Design review of a nanobody against a mycobacterial deazaflavin-dependent oxidoreductase

This site posed a problem of mixed chemistry. Aromatic and aliphatic side chains, spread over helices, strands and loops, lay beside exposed backbone groups, so a binder had to cover greasy surface without leaving buried polar atoms unpaired.

The target, a nitroreductase-family protein from an unclassified Mycobacterium: MAGSKYWYTALLRHTGRRSGKSYATPLMAMRVRDGFLIALPYGTNVDWLRNVQVAGRASLQLRGQTYEVADPVIVDPATALPQLSATMRNAIRWLGVKNYLKLRRASTAITSAPGFPFDSA

The starting nanobody: EVQLVESGGGLVQTGGSLRLSCTASGSLSRLNVMGWYRQVPGTQYELVAGIKSSGSTYYEDSVKGRFTISRDNAKNTLYLQMNSLKPEDTGMYYCAGIDKETDSWSWGQGTQVTVSS

Co-folded model of the target and the binder:
């Protein structure tokens, strides 16, 4: 199934690569089959993105749901567009953005084995 | 940093018109790729209309020809003129934009549009 035709308000929580402090960055996320896409209209040299790339992981908080995300990769439109619904592709073609952050949805087991914490709870 | 405040919503009959306004507390020029979003059930949003600093516009198919987005930088305000309103246009409308320096988003509190039969 293609990705959602909707935009999702989100807070991307990330750790400062130099400071070690936690930060939250408000973003609009596009939900796709195995994760999320985030447009980068002003390129790839922004602090929150560098923090995520160094850590290799982050959390993406939507209202009522938090996702652990991992394996950040910068993708181009040729890779991003096929993952989107027809409606979203039209908006994104209009935007003309060259770079997107792909974040893979990870199991909660990135910090613990799948099923183990749930078995004891 | 930049706070957005929407206004102009209300109750209107089918076929009527409304003009939504979105005023920035800081400089609107810091935000680019602005748009009006309509909330659907849950935490999801449809992009209804968008406008770039270049003046290039986007409209979702169901509103094309009925809605007009415009931007007045001197008044620090984004507009959505909504004509020929239909009950399916009912919803909470938000303006939003992307910060040119951070790729982060700003959005407002929303304004309710209700279109009666």
């Amino acid at each position: 199934m293609a990705g959602s035709k909707y935009w999702y308000t989100a807070l991307l929580r990330h750790t400062g690569r130099r400071s070690g402090k936690s930060y939250a960055t408000p973003l609009m996320a596009m939900r796709v089959r195995d994760g999320f896409l985030i447009a980068l209209p002003y390129g790839t040299n922004v602090d929150w993105l560098r923090n995520v790339q160094v850590a290799g992981r982050a959390s993406l908080q939507l209202r009522g749901q938090t996702y652990e995300v991992a394996d950040p990769v910068i993708v181009d439109p040729a890779t991003a567009l096929p993952q989107l619904s027809a409606t979203m592709r039209n908006a994104i073609r209009w935007l003309g953005v060259k770079n997107y952050l792909k974040l893979r949805r990870a199991s909660t087991a990135i910090t613990s084995a799948p099923g183990f914490p749930f078995d004891s709870a | 940093e930049v706070q957005l405040v929407e206004s102009g919503g209300g109750l209107v009959q089918t076929g009527g018109s409304l003009r939504l306004s979105c005023t920035a507390s800081g400089s609107l020029s810091r935000l680019n790729v602005m748009g009006w979003y309509r909330q659907v059930p849950g935490t999801q949003y449809e992009l209804v209309a968008g406008i770039k600093s270049s003046g290039s516009t986007y409209y979702e198919d169901s509103v094309k020809g009925r809605f007009t987005i415009s931007r007045d930088n001197a008044k620090n305000t984004l507009y959505l003129q909504m004509n020929s309103l239909k009950p399916e246009d009912t919803g909470m409308y938000y303006c939003a934009g992307i910060d040119k320096e951070t790729d982060s988003w700003s959005w407002g509190q929303g304004t309710q549009v209700t279109v009666s039969s």

All structures and binding outcomes were computational estimates, and none was measured. Numbering ran sequentially along each chain, not by an antibody scheme. Each round made substitutions in the binder and was compared with the incumbent, the best design up to that point.

Round 1. With Lys52 to Leu, Tyr58 to Val and Asp103 to Lys, the modelled complex was likely far looser than the starting one. No reliable pose emerged. In CDR2, Lys52 had hydrogen-bonded to the backbone of target Trp94 and Leu95, which leucine's side chain cannot do, and Tyr58 had covered target Asn90, Ala91 and Trp94. In CDR3, Asp103 had bonded to the target's Tyr42 backbone.

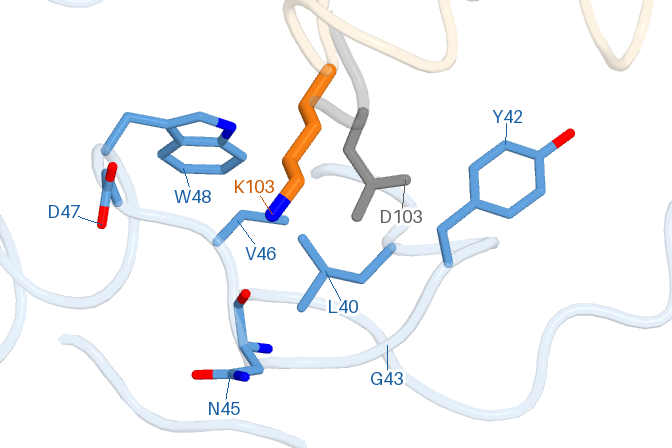
Asp103 to Lys, overlaid on the earlier pose near target Leu40, Tyr42 and Trp48, with the old side chain gray, the new one orange and target residues blue. Each close-up shows one of several predicted models, with close polar atoms joined by dashes; the discussion ignores those that don't recur across predictions.

Round 2. Asn32 to Tyr, Ile51 to Val and Ser56 to Gln were expected to lower affinity sharply. Asn32 in CDR1 had hydrogen-bonded to target Tyr42, and Ser56 to target Trp94, which Ile51 only grazed. Longer side chains may have upset those bonds, but the variant could not be placed with confidence.

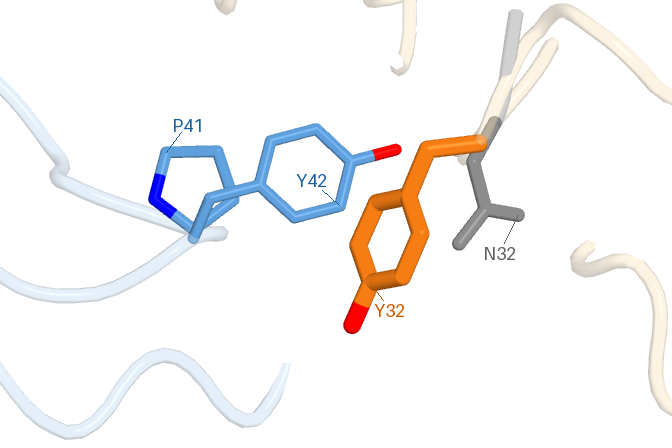
Asn32 to Tyr beside target Pro41 and Tyr42.

Round 3. Thr57 to Ile, Thr102 to Asp and Trp105 to Gly were predicted to be highly detrimental to binding. The original residues had made backbone hydrogen bonds to target Trp94, Trp48 and Pro26, respectively. Glycine also removed the indole that had rested on target Leu27 and Met28, a plausible cost, although no dependable pose was available to check.

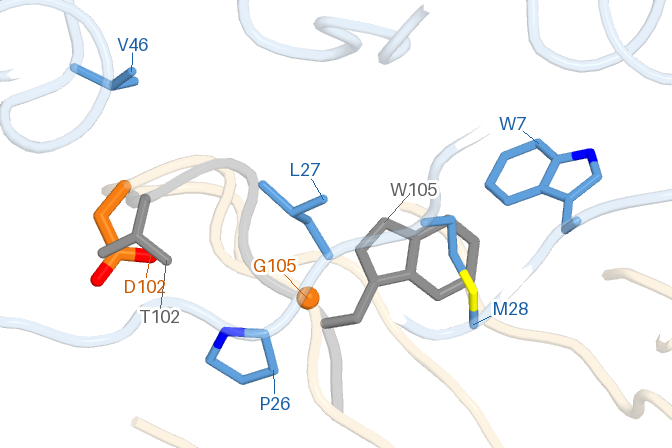
Trp105 to Gly and Thr102 to Asp, with target Pro26, Leu27, Met28 and Val46.

Round 4. The variant with Val33 to Leu, Tyr58 to Phe and Ile98 to Gly was predicted to bind much worse. Its placement was unresolved. Val33 had sat against target Trp94 and Leu95, and Ile98 against target Pro41 and Tyr42. Phenylalanine preserved the ring at 58, whereas glycine gave up a whole hydrophobic side chain and may have loosened CDR3.

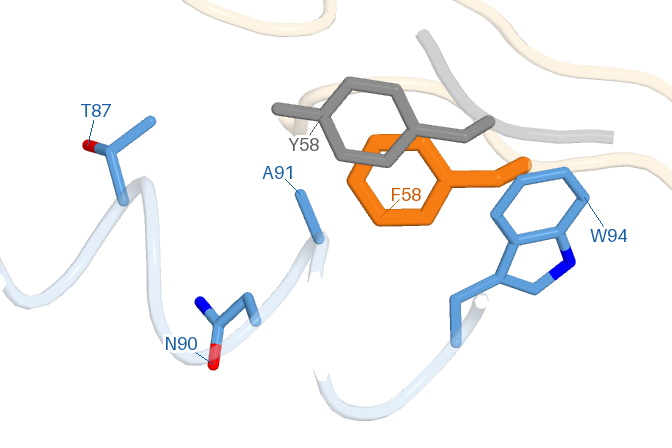
Tyr58 to Phe beside target Asn90, Ala91 and Trp94.

Round 5. Benchmarked against the incumbent, Ile51 to Thr, Tyr58 to Ile and Asp103 to Glu ranked far lower for predicted binding. Isoleucine removed the flat ring facing target Trp94, and glutamate lengthened the acid that had fitted against target Leu40, Pro41 and Tyr42. Without a trustworthy pose, their effects were unclear.

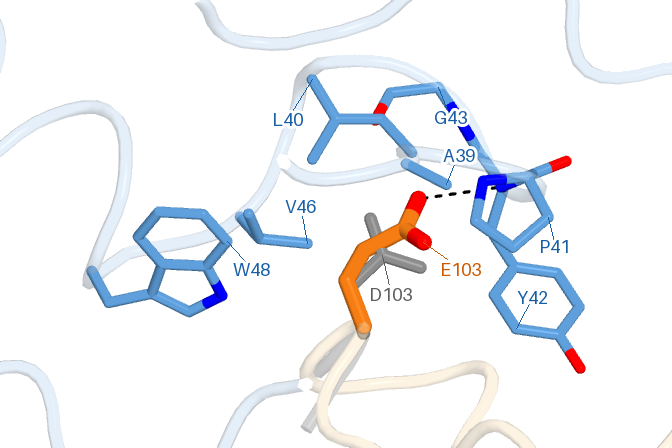
Asp103 to Glu among target Leu40, Pro41, Tyr42 and Gly43.

Round 6. The binder bearing Asn32 to Met, Tyr58 to Leu and Thr102 to Arg was computed to form a much looser complex. The model found no convincing arrangement. Methionine gave up the amide that had bonded to target Tyr42, leucine replaced the ring at 58, and arginine added bulk near target Trp48.

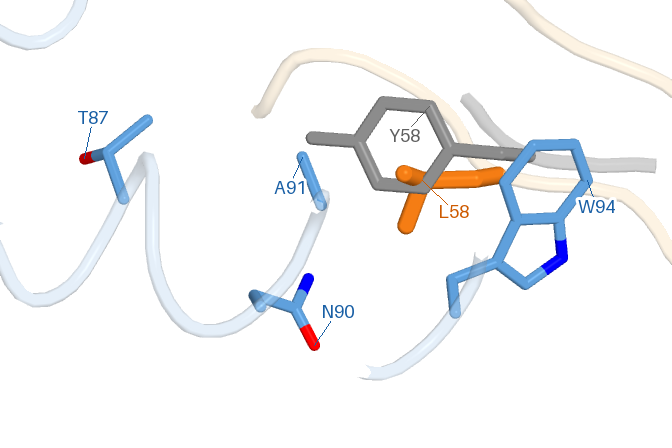
Tyr58 to Leu beside target Asn90, Ala91 and Trp94.

Round 7. Tyr58 to Phe, Asp103 to Met and Ser104 to Trp were expected to lower affinity. Phe58 kept tyrosine's contacts, and Trp104 spread over target Thr25, Pro26, Leu27 and Trp48, far beyond serine's light touch. However, Met103 leaned on target Tyr42 without bonding to its backbone, while binder Asn32 and Thr102 lost their bonds to target Tyr42 and Trp48. The added surface apparently did not repay the lost polar contacts.

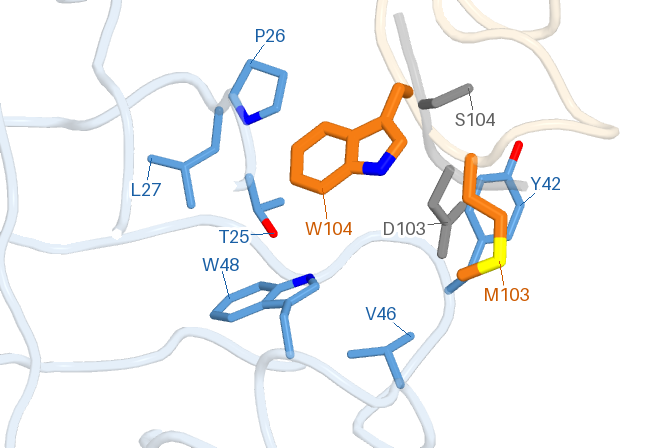
Asp103 to Met and Ser104 to Trp near target Pro26, Tyr42 and Trp48, with the old binder overlaid on the new pose.

Round 8. Val33 to Phe, Tyr58 to Lys and Glu101 to Asp were detrimental to modelled binding. Phe33 left target Trp94 and reached Pro41 and Val97 while keeping Leu95. Lys58 lost target Ala91, and position 101 stayed peripheral. Poorer coverage of the target helix may have outweighed a new bond from binder Tyr45 to the target's Phe118 backbone.

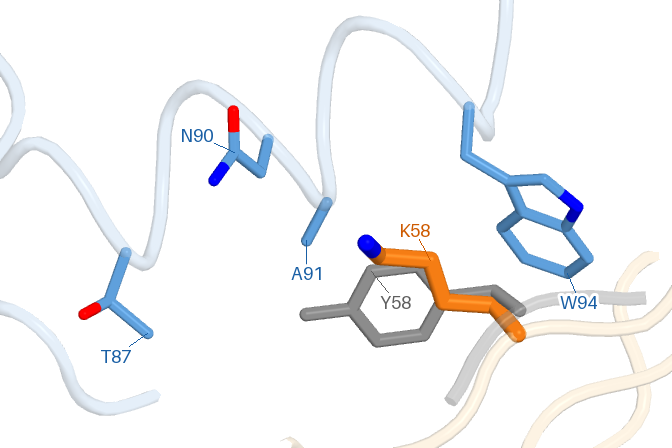
Tyr58 to Lys beside target Asn90, Ala91 and Trp94.

Round 9. The variant with Leu28 to Ile, Ser56 to Asn and Asp103 to Gln was predicted to bind much better. Position 28 made no lasting contact either way, and Asn56 retained the bond to target Trp94. Gln103 traded contact with target Pro41 for Val46 and hydrogen-bonded to the backbone of target Gly43 as well as Tyr42. A neutral amide, able both to donate and to accept, plausibly suited this loop, though its contribution was not isolated. This variant became the incumbent, with all three substitutions carried forward.

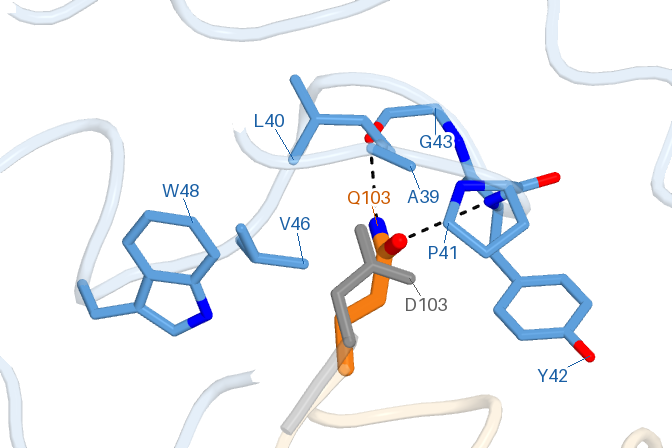
Asp103 to Gln among target Leu40, Tyr42, Gly43 and Val46.

Round 10. Against the new incumbent, Val33 to Trp, Gly50 to Tyr and Trp105 to Glu ranked far lower in predicted binding. No pose could be trusted. Two large rings may have crowded target Trp94, while glutamate replaced the indole on target Leu27 and Met28 with a charge.

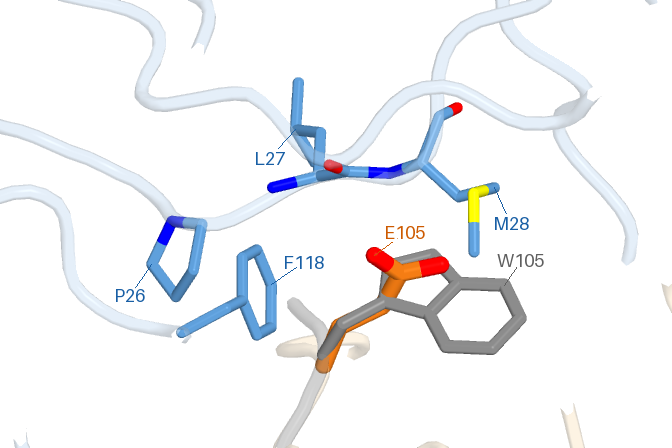
Trp105 to Glu, overlaid on the earlier pose beside target Pro26, Leu27 and Met28.

Round 11. With Val33 to Leu, Lys52 to Phe and Ser104 to Thr, the modelled complex was likely far looser. Leu33 and Phe52 both kept target Leu95 but lost Trp94, and the backbone bonds made by lysine disappeared, as did binder Asn56's bond to Trp94. Thr104 shifted from target Pro26 to Thr25. Hydrophobic bulk seemed a poor replacement for an amine where the target helix offered backbone carbonyls.

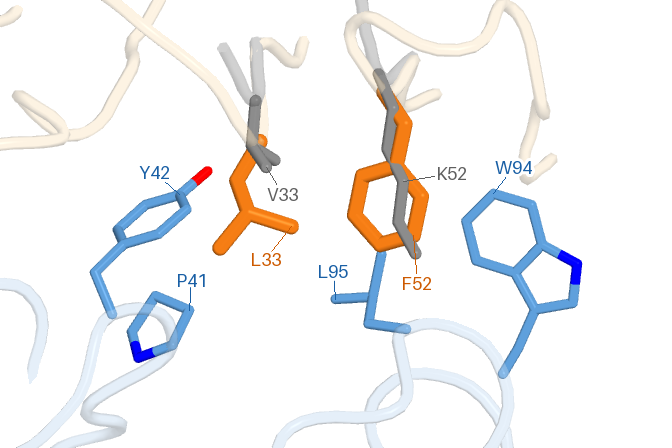
Val33 to Leu and Lys52 to Phe beside target Trp94 and Leu95.

Round 12. Asn32 to Asp, Asp99 to Asn and Glu101 to Lys were expected to raise affinity. Asp32 kept both the hydrogen bond and the close fit to target Tyr42, Asn99 remained marginal, and Lys101 lost glutamate's faint contact with target Val46. The contacts did not explain the gain, though the redistribution of charge might have contributed. All three were carried forward in the new incumbent.

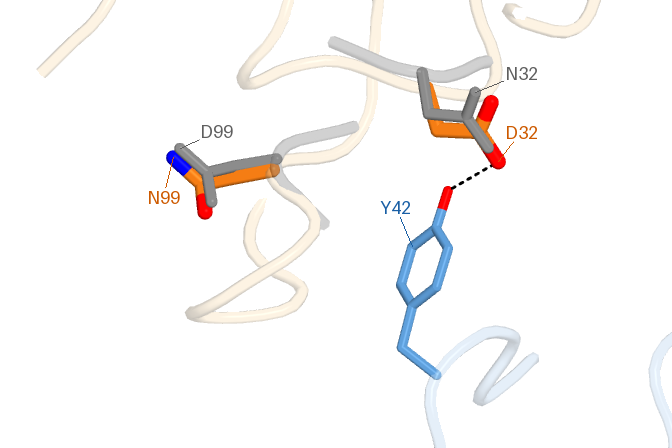
Asn32 to Asp and Asp99 to Asn near target Tyr42.

Round 13. Thr57 to Asp, Ile98 to Gln and Ser104 to Ile were computed to be strongly detrimental to binding. The binder's position was uncertain. Glutamine put a polar group where isoleucine had met target Pro41 and Tyr42. The other substitutions added charge near target Trp94 and bulk near target Pro26.

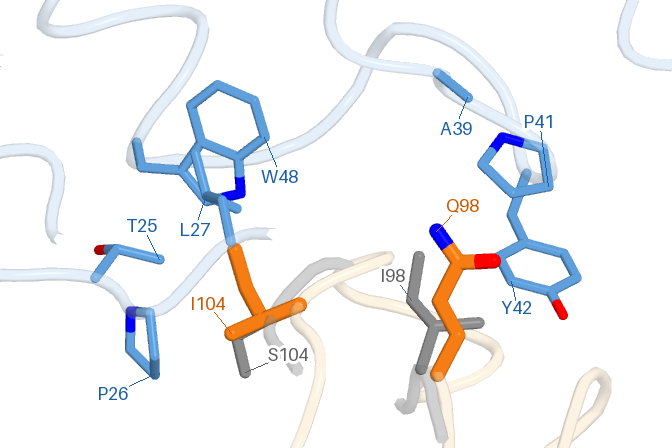
Ser104 to Ile and Ile98 to Gln, overlaid on the earlier pose with target Pro26, Pro41 and Tyr42.

Round 14. The variant with Asp32 to Tyr, Ile51 to Arg and Asn56 to Ile was predicted to bind worse. Tyr32 gained target Pro41 but lost the hydrogen bond to Tyr42, one possible cause. Arg51 stayed at the fringe, Ile56 bonded to target Trp94 through its backbone instead, and binder Tyr45 lost its packing against target Trp7.

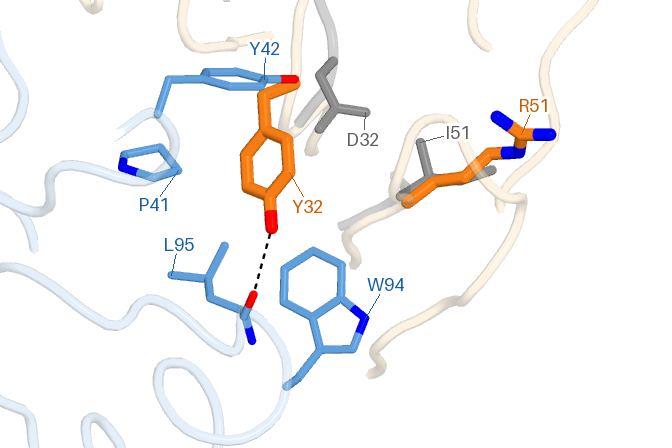
Asp32 to Tyr and Ile51 to Arg, with target Pro41, Tyr42, Trp94 and Leu95.

Round 15. Compared with the incumbent, Val33 to Trp, Ile51 to Leu and Lys52 to Ile ranked far lower for predicted binding. No credible complex resulted. As in round 11, enlarging residue 33 coincided with removing the amine that bonded to target Trp94 and Leu95, so the two effects could not be separated.

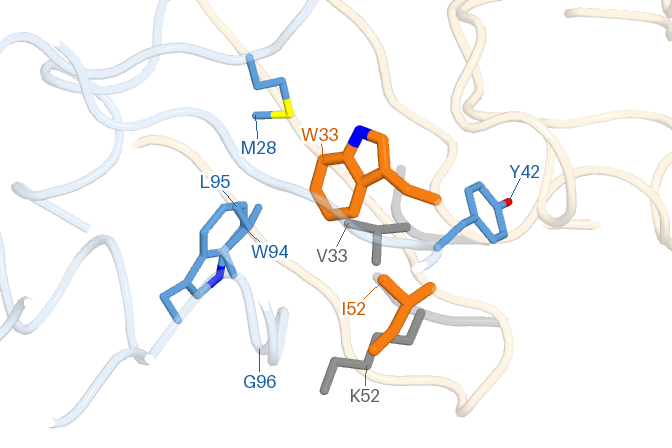
Val33 to Trp and Lys52 to Ile near target Trp94, Leu95 and Gly96.

Round 16. The binder bearing Thr57 to Phe, Ile98 to Val and Ser104 to Gly was computed to form a looser complex. Positions 57 and 56 both lost their bonds to target Trp94. The shorter Val98 kept target Tyr42 but no longer reached Pro41, and Gly104 only skimmed target Pro26. These scattered losses plausibly added up.

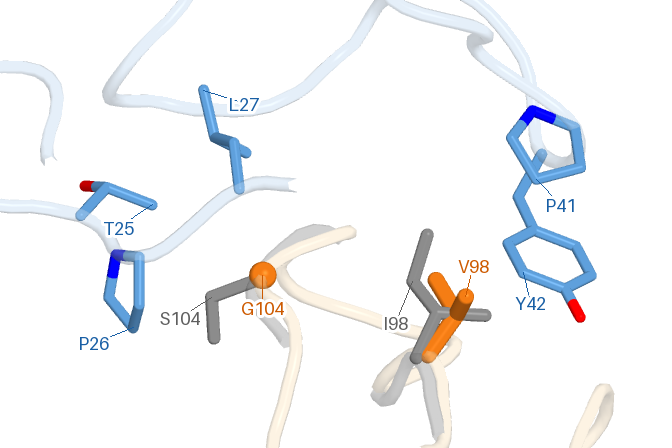
Ile98 to Val and Ser104 to Gly, with target Pro26, Pro41 and Tyr42.

Round 17. Asp32 to Val, Lys100 to Ile and Thr102 to Met were expected to lower affinity greatly. Val32 touched target Tyr42 without a hydrogen bond, Ile100 largely withdrew from that residue, and Met102 lost the backbone bond to target Trp48. Binder Gln103 also lost target Leu40 and its bond to the Tyr42 backbone, suggesting that these contacts depended on one another.

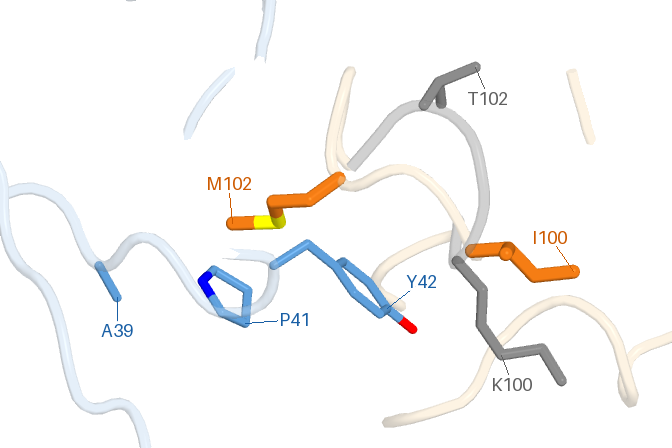
Thr102 to Met and Lys100 to Ile near target Pro41 and Tyr42, with the old binder overlaid on the new pose.

Round 18. Asp32 to Val, Gly50 to Ile and Trp105 to Gln were predicted to be very detrimental to binding. Val32 again lacked the bond to target Tyr42. Ile50 pressed on target Trp94 and Leu95, perhaps intrusively, since binder Val33 lost its contact with Trp94 and Asn56 its bond. Gln105 retained the backbone bond to target Pro26 and contact with Leu27 and Met28, though with less nonpolar surface than an indole.

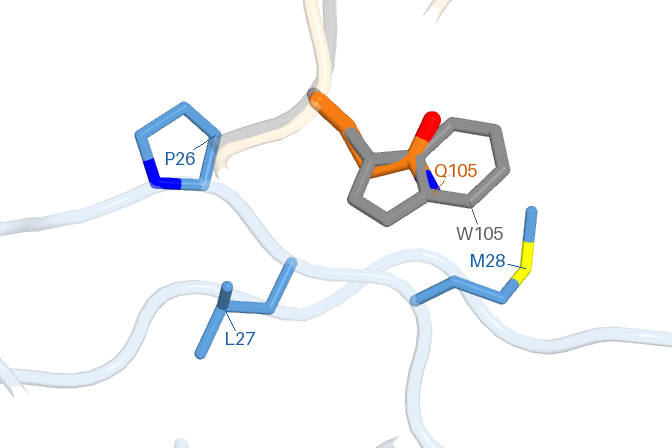
Trp105 to Gln beside target Pro26, Leu27 and Met28.

The best design overall came from round 12 and was predicted, with a confidently modelled interface, to bind far better than the start. It carried Leu28 to Ile, Asn32 to Asp, Ser56 to Asn, Asp99 to Asn, Glu101 to Lys and Asp103 to Gln.

The final nanobody: EVQLVESGGGLVQTGGSLRLSCTASGSISRLDVMGWYRQVPGTQYELVAGIKSSGNTYYEDSVKGRFTISRDNAKNTLYLQMNSLKPEDTGMYYCAGINKKTQSWSWGQGTQVTVSS

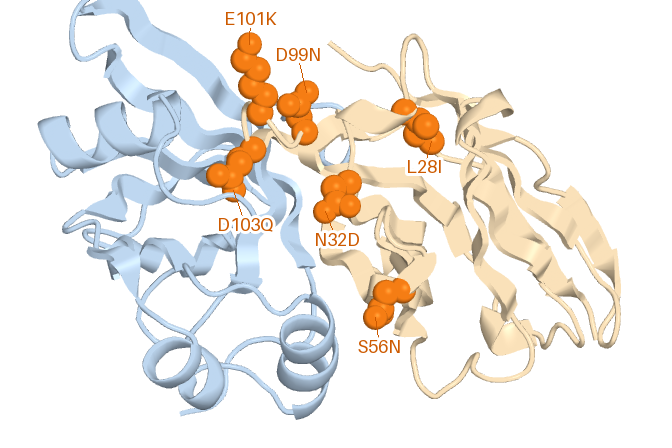
The whole final complex, with the target pale blue, the binder pale orange and side chains that differ from the start as orange spheres.

Because substitutions always came in groups, preferences at single positions remained inferences. Around target Tyr42, the predictions favored a short hydrogen-bonding side chain at binder position 32, a neutral amide at 103 and isoleucine at 98, supported by Lys100 and Thr102. At target Trp94 and Leu95, they favored a compact Val33, room left by Gly50, the amine of Lys52, a small polar residue at 56, Thr57 and an aromatic ring at 58. Along target Pro26 to Met28, they favored Ser104 and the broad face of Trp105.

The binder's framework, never varied, also carried the interface. Tyr37, Gln44, Tyr45 and Leu47 engaged the target's Tyr6 to Thr9 stretch, while Tyr45, Tyr94 and Trp107 met target Phe118.

The predictions disfavored crowding target Trp94, shrinking or polarizing the hydrophobic residues at binder positions 98 and 105, and trading hydrogen-bonding side chains for greasy ones, even on so aromatic a surface.